# Fitting a minibinder to a tail completion protein

A phenylalanine on one helix of the tail completion protein was the landmark of this binding site, which extended onto neighbouring strands and loops. The binder was a three-helix miniprotein of 64 residues.

Target sequence: MPRLNIQGDVRRRLQEHFKSFTVAVSVPEKRKFPLVVVRRTGGAQEEGLDRATLTVLVWDTTEQKAYDAAAAVSDAIALLPFYAGYAKVKETSFYSDFDTSTKSPRYHISFNVWTYLPKEN

Starting binder: MSDAEIIRAIIADLDQRFERILEQNPNASGEELRRLFQKEKEKIARENRGNPAFRAVLRFIRRR

Co-folded model of the target and the binder:
Amino acid sequence: MPRLNIQGDVRRRLQEHFKSFTVAVSVPEKRKFPLVVVRRTGGAQEEGLDRATLTVLVWDTTEQKAYDAAAAVSDAIALLPFYAGYAKVKETSFYSDFDTSTKSPRYHISFNVWTYLPKEN
Amino acid sequence: MSDAEIIRAIIADLDQRFERILEQNPNASGEELRRLFQKEKEKIARENRGNPAFRAVLRFIRRR
């Protein structure tokens, strides 16, 4: 079995939870808000665990809306340990990260996300 | 207490249990950690079976 692609799996789960959001793994050319981009930005495999860093960017039209969307996304990602394959999720940062290229409010959220490596047999 | 506060408390409890498993099992493989932590998830589910907020989370987790 392949290792879990947490970037794609988290994108899918967030999109299912937030039907009115646009949830992607890269910034689309046409941006509909609320916009969420999910990326694996680091990590290493260690002792049967994939110890990854997950970065989540959340845009909306106002600072308050972006904050509220980001907080809701953070709450949803915190549920990952209840899913099969997820061992631990720890938010390590949450901050306003204004997007000057689109002049849009944006929040940056980082997580340590640990998943189990699949058994060979 | 609001549903969100209840869920955050349950998630914090789960994280503390995982940390204890790591501390008590410094040489455990990923498979052993999965089995040990799965037992803790089942315990939390039993402890919160009567909690409507937790029931909603379980339905979401199982995609029902």

At the start, the binder's Ile10, Leu14, Phe54 and Ile61 gathered around that phenylalanine, target Phe82. Each round tested one or more swaps against the working design, the best sequence up to that point. All structures and effects on binding were a prediction model's presumably sensible guesses, and none was measured.

## Round 1: D15S

Asp15, on the binder's first helix, only grazed target Lys88. With serine there, the design ranked better, and the swap was kept. Ser15 also just brushed Lys88, but binder Phe18 and Leu22 now reached target Leu49, with Leu22 leaving Trp114. The benefit may have come from this repacking nearby.

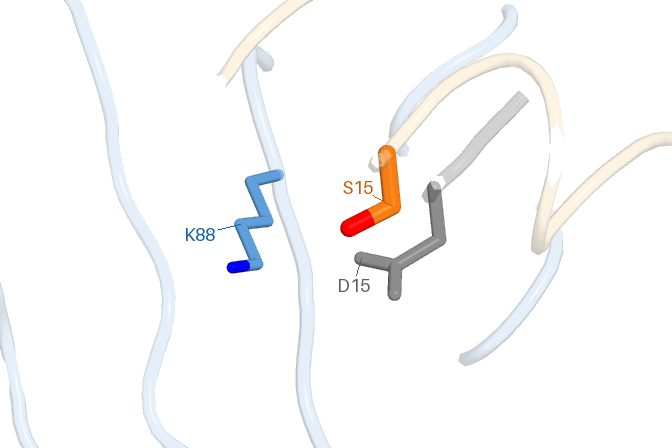
D15S beside target Lys88, with the old side chain in gray, the new one in orange and the target in blue. Dashes in these pictures mark polar contacts in a single prediction; only those that persist from model to model count as bonds in the text.

## Round 2: K41R

Lys41, on the binder's second helix, hydrogen-bonded to the target backbone at Pro81, Tyr83 and Tyr86. Predicted affinity decreased sharply with arginine, so lysine stayed. No reliable bound arrangement emerged. Since the charge was unchanged, the backbone carbonyls probably suited lysine's compact ammonium tip better than a broad, flat guanidinium group.

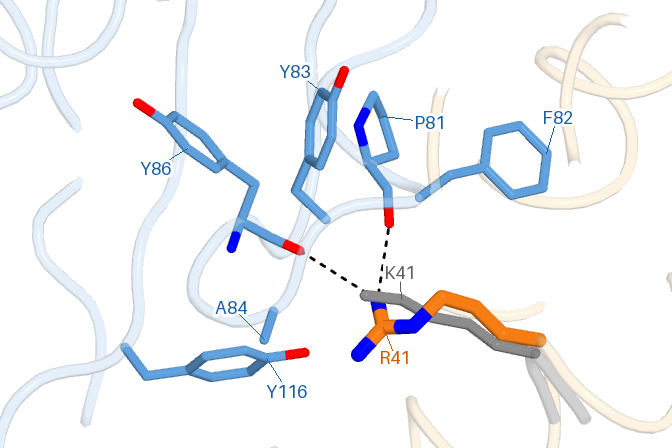
K41R with target Pro81, Phe82, Tyr83, Tyr86 and Tyr116.

## Round 3: I44V/A53P/L58I

The binder's Ile44, on helix 2, and Ala53 and Leu58, on helix 3, had no lasting contact with the target. The variant outperformed the working design in silico and replaced it. Its only new contact was a faint one between Ile58 and target Phe82, too little to explain the result.

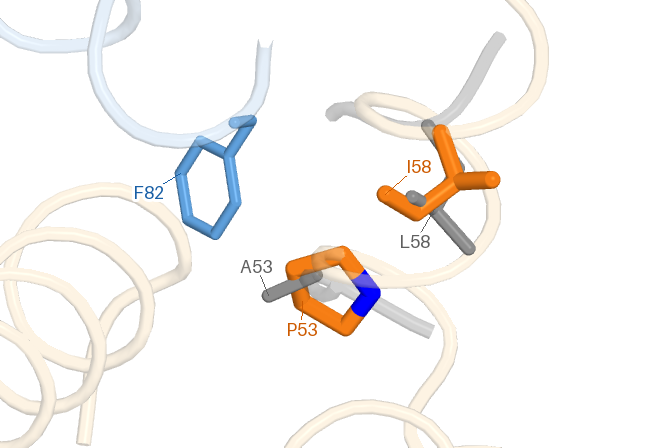
L58I and A53P with target Phe82.

## Round 4: F18L/K41R/R64Q

Binder Phe18 lay against target Leu49, Ala87 and Lys88, Lys41 held its backbone bonds, and the terminal Arg64 had no steady partner. The combination ranked far worse and was dropped. It could not be placed on the target with confidence. K41R had done the same alone, making it the likeliest cause.

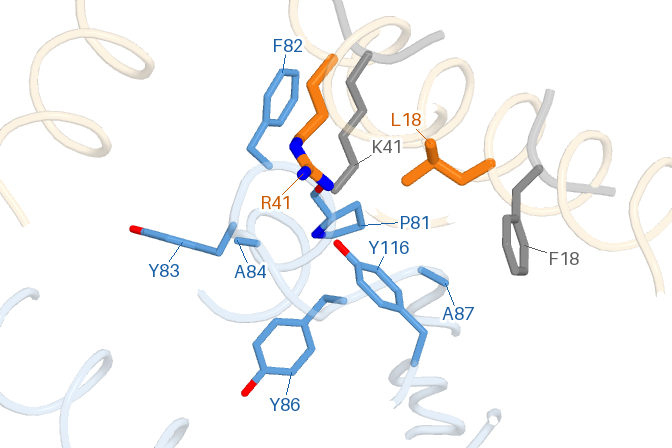
K41R and F18L with target Pro81, Phe82, Tyr83, Tyr86 and Ala87.

## Round 5: A45I/F60E/R64Q

Phe60, on the binder's third helix, rested on target His17, while Ala45 and Arg64 made no steady contact. Predicted affinity increased, and all three swaps were carried forward. Gln64 hydrogen-bonded to target Tyr83, whereas Ile45 and Glu60 had no regular partner. Binder Arg8 also picked up bonds to target Ser74 and Asp75. These polar contacts may have outweighed some lost packing on His17 and Phe82, though no single swap could be credited.

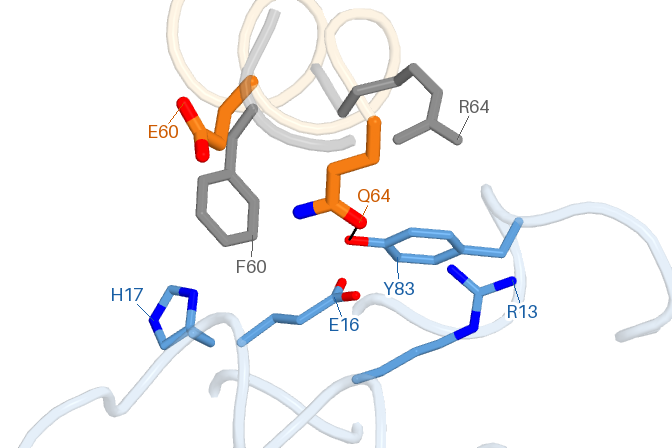
R64Q and F60E with target Arg13, Glu16, His17 and Tyr83.

## Round 6: L14D/R34Y/K41P

Binder Leu14 touched target Phe82, Arg34 leaned on target Tyr116, and Lys41 bonded to the backbone. The result was a large predicted loss, and the working design stood. No convincing complex formed in the model. Plausibly, aspartate put a charge against a nonpolar ring, while proline removed the lysine's bonds and strained helix 2.

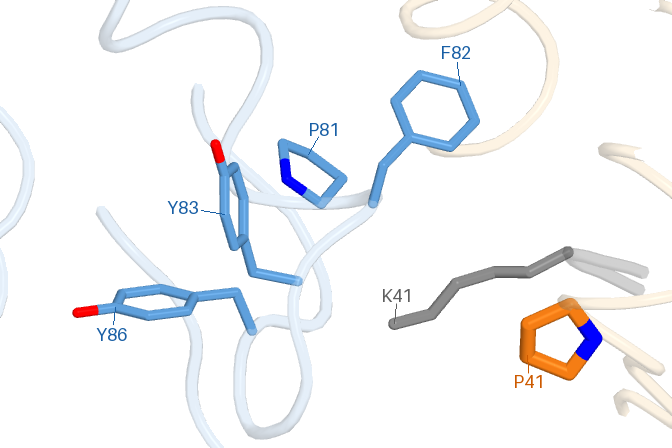
K41P, with the variant laid onto the earlier design's pose, near target Pro81, Phe82, Tyr83 and Tyr86.

## Round 7: L33I/F37Y/K41L

Along the binder's second helix, Leu33 contacted target Leu49 and Tyr116, Phe37 covered Ala87, and Lys41 met the backbone. This set underperformed badly in silico and was discarded. Ile33 only skimmed Tyr116, Tyr37 added a hydrogen bond to the Ala87 backbone, and Leu41 settled on Phe82. The new contacts apparently could not repay the lost packing and lysine bonds.

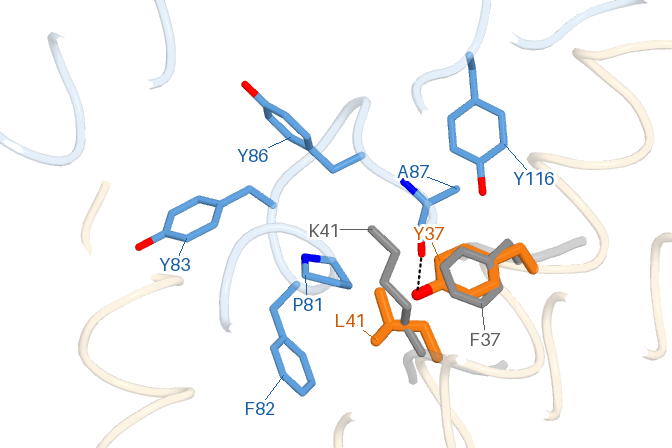
F37Y and K41L with target Pro81, Phe82, Tyr86, Ala87 and Tyr116.

## Round 8: R8T/E31Q/F37W

Binder Arg8 formed a salt bridge with target Asp75 and a hydrogen bond with Ser74. Glu31 and Phe37 lay on target Lys119 and Ala87, respectively. Predicted affinity was much lower, and nothing was kept. Thr8 lost both bonds, Gln31 stayed on Lys119, and Trp37 hydrogen-bonded to Tyr116 and the Ala87 backbone. Either the missing salt bridge or the bulky indole could have been responsible.

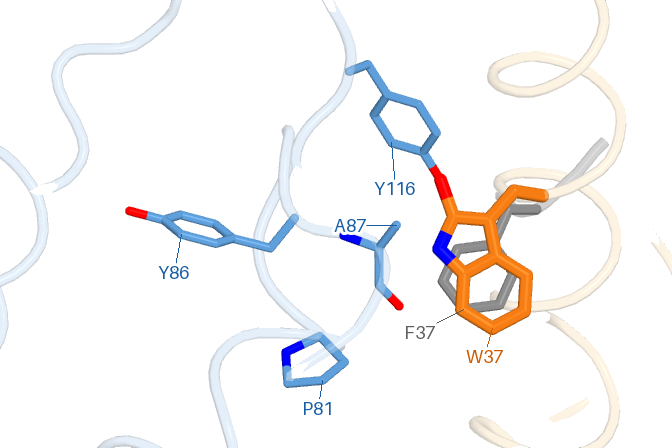
F37W with target Pro81, Tyr86, Ala87 and Tyr116.

## Round 9: K41L/I61M/Q64N

All three binder residues met target Tyr83: Lys41 at its backbone, Ile61 by packing and Gln64 by a hydrogen bond. The variant ranked worse and was set aside. The binder shifted, with Leu41 on Phe82, Met61 across Phe82 and Tyr83, and Asn64 hardly reaching target Arg13 and Glu16. Leucine's side chain cannot donate hydrogen bonds, which probably contributed again.

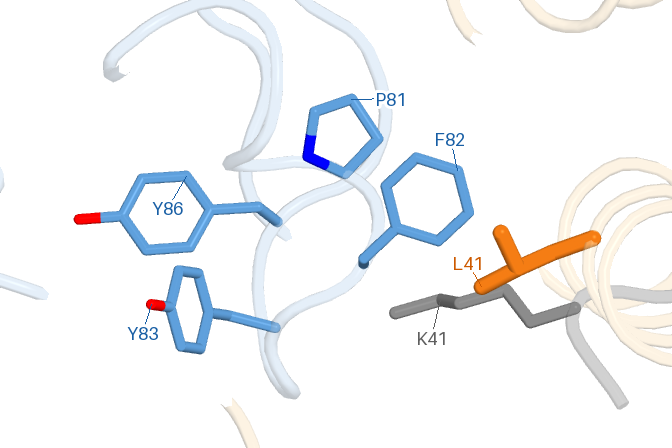
K41L with target Pro81, Phe82, Tyr83 and Tyr86.

## Round 10: L14F

Leu14, on the binder's first helix, sat against target Phe82. Phenylalanine brought a large predicted loss, so leucine remained. The new ring lay on target Pro81 instead, and binder Lys41 lost its bond to Tyr86. The extra bulk seemed to disturb the lysine's seat.

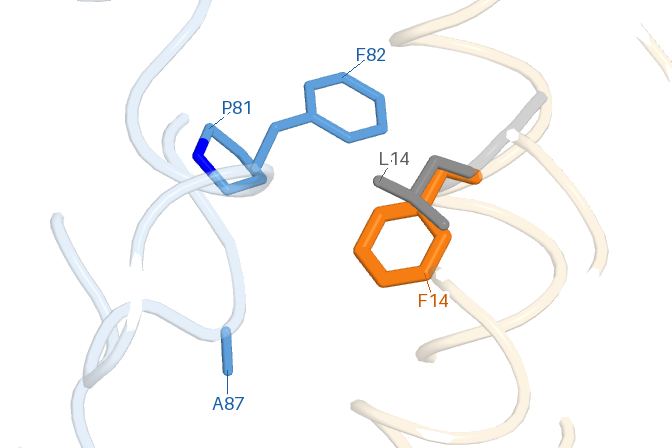
L14F with target Pro81, Phe82 and Ala87.

## Round 11: L22I/L33R/K41Y

Binder Leu22 and Leu33 shared target Leu49, Leu33 also touched Tyr116, and Lys41 made its usual backbone bonds. Ranking far worse, the variant went no further. Its position on the target was too uncertain to interpret. A tyrosine ring was probably a poor substitute for the lysine tip, though the other swaps may have added harm.

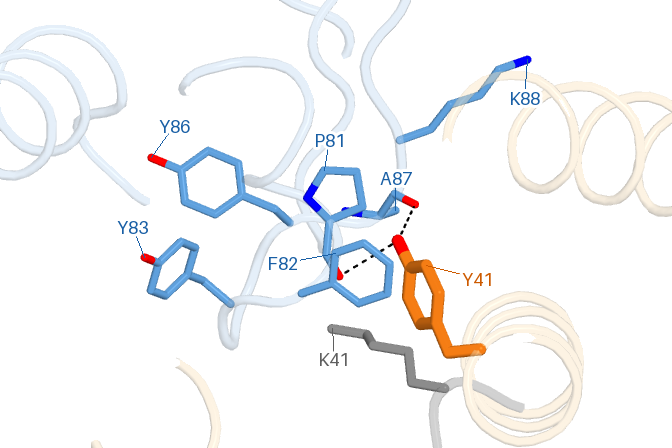
K41Y with target Pro81, Phe82, Tyr83, Tyr86, Ala87 and Lys88.

## Round 12: F18L

Phe18, on the binder's first helix, spanned target Leu49, Ala87 and Lys88. Leucine gave a predicted gain and joined the working design. Leu18 itself made only glancing contacts, but binder Leu22 and Phe37 now pressed on Lys88, and Gly30 formed a backbone-to-backbone hydrogen bond with target Glu47. The smaller side chain may have let its neighbours settle more favorably. In round 4, K41R had probably masked this benefit.

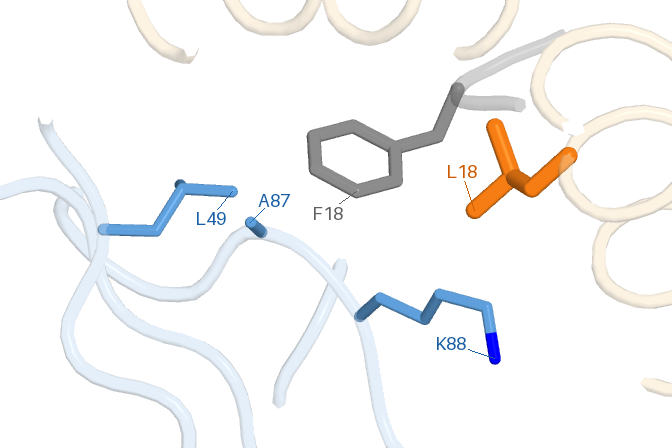
F18L with target Leu49, Ala87 and Lys88.

## Round 13: R34N

Arg34, on the binder's second helix, lay along target Tyr116. Predicted affinity decreased steeply with asparagine, and the swap was rejected. Asn34 still touched Tyr116, so the contacts did not explain the drop. Arginine's length and positive charge may simply have suited the aromatic ring better.

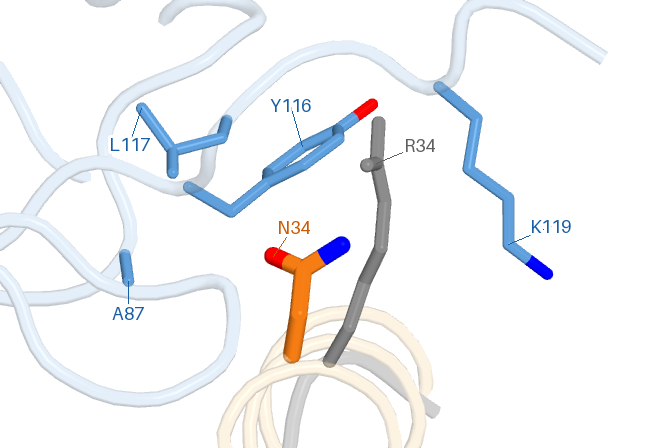
R34N with target Ala87, Tyr116, Leu117 and Lys119.

## Round 14: K41R/I61L/Q64R

By now, binder Lys41 bonded to the backbone of target Pro81, Tyr86 and Ala87. Ile61 rested on target Phe82 and Tyr83, and Gln64 bonded to target Arg13. The trio underperformed by a wide margin in silico and was not adopted. Arg41 bonded to Pro81, Tyr83 and Tyr116, Leu61 added target Leu79, and Arg64 made little contact. Binder Gly30 lost its bond to Glu47. As in round 2, arginine seemed unable to reproduce lysine's fit.

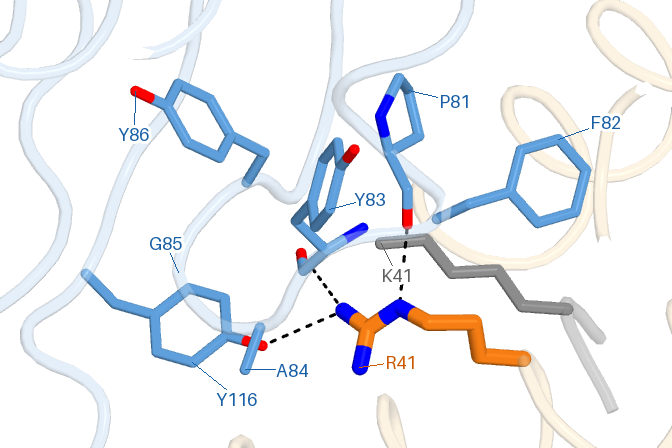
K41R with the target stretch from Pro81 to Tyr86, and Tyr116.

## Round 15: E19Q/G30L/L33Y

Binder Glu19 formed a salt bridge with target Lys88, Gly30 bonded to Glu47, and Leu33 lightly touched Leu49. Predicted affinity was far lower, leaving the working design unchanged. The binder moved, the salt bridge and backbone bond disappeared, Leu30 landed on target Tyr116, and Tyr33 found no partner. The lost charge or the new bulk at position 30 may have loosened this end of the interface.

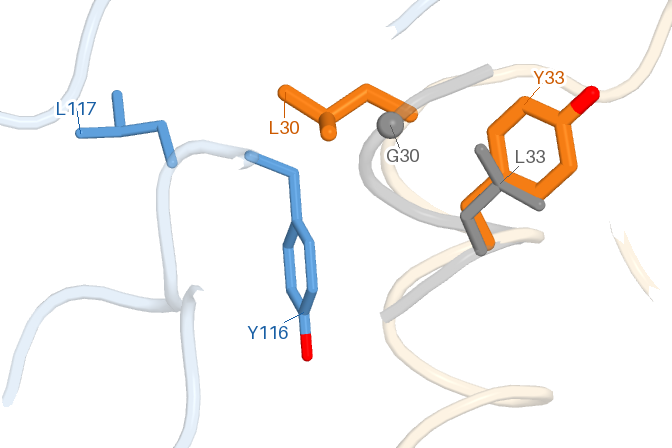
G30L and L33Y, with the old binder laid onto the new pose, near target Tyr116 and Leu117.

## Round 16: F37V

Phe37, on the binder's second helix, covered target Ala87 and Lys88. The valine variant ranked far worse and was not retained. Val37 touched target Tyr116 instead, and the bond from binder Gly30 to Glu47 vanished. Valine was probably too short to fill the ring's place over the strand.

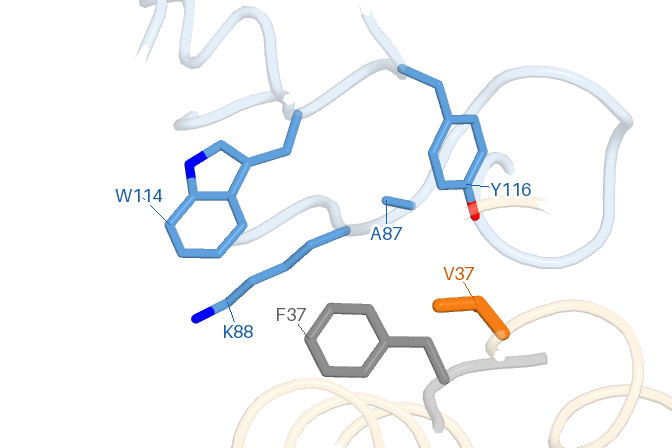
F37V with target Ala87, Lys88, Trp114 and Tyr116.

## The final design

The best design was that of round 12, carrying D15S/F18L/I44V/A45I/A53P/L58I/F60E/R64Q. It ranked far better than the start, and its interface was predicted with confidence.

Final binder: MSDAEIIRAIIADLSQRLERILEQNPNASGEELRRLFQKEKEKVIRENRGNPPFRAVIREIRRQ

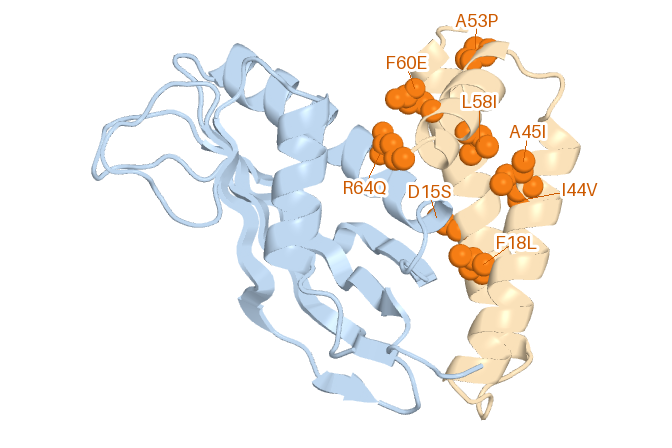
The whole final complex, with the target in pale blue, the binder in pale orange and side chains that differ from the start as orange spheres.

## What this target wanted

The predictions most consistently favored lysine at binder position 41, donating hydrogen bonds to the target backbone around Pro81 and Tyr86. Every variant that replaced it ranked worse, although only arginine was tested alone. Single swaps also supported leucine at 14 against target Phe82, arginine at 34 against Tyr116, and phenylalanine at 37 over Ala87 and Lys88. Smaller residues were preferred at 15 and 18, namely serine and leucine.

In the favored model, binder Ile45, Phe54, Ile58 and Ile61 completed a nonpolar cradle for target Phe82, while Ile11 and Val57 covered target Leu79. Binder Arg8 and Glu19 paired with target Asp75 and Lys88, and Gly30 met the Glu47 backbone, though these three were changed only in combinations.

The predictions argued against an aromatic ring at 14, short side chains at 34 or 37, and trading the lysine's backbone bonds for nonpolar contact.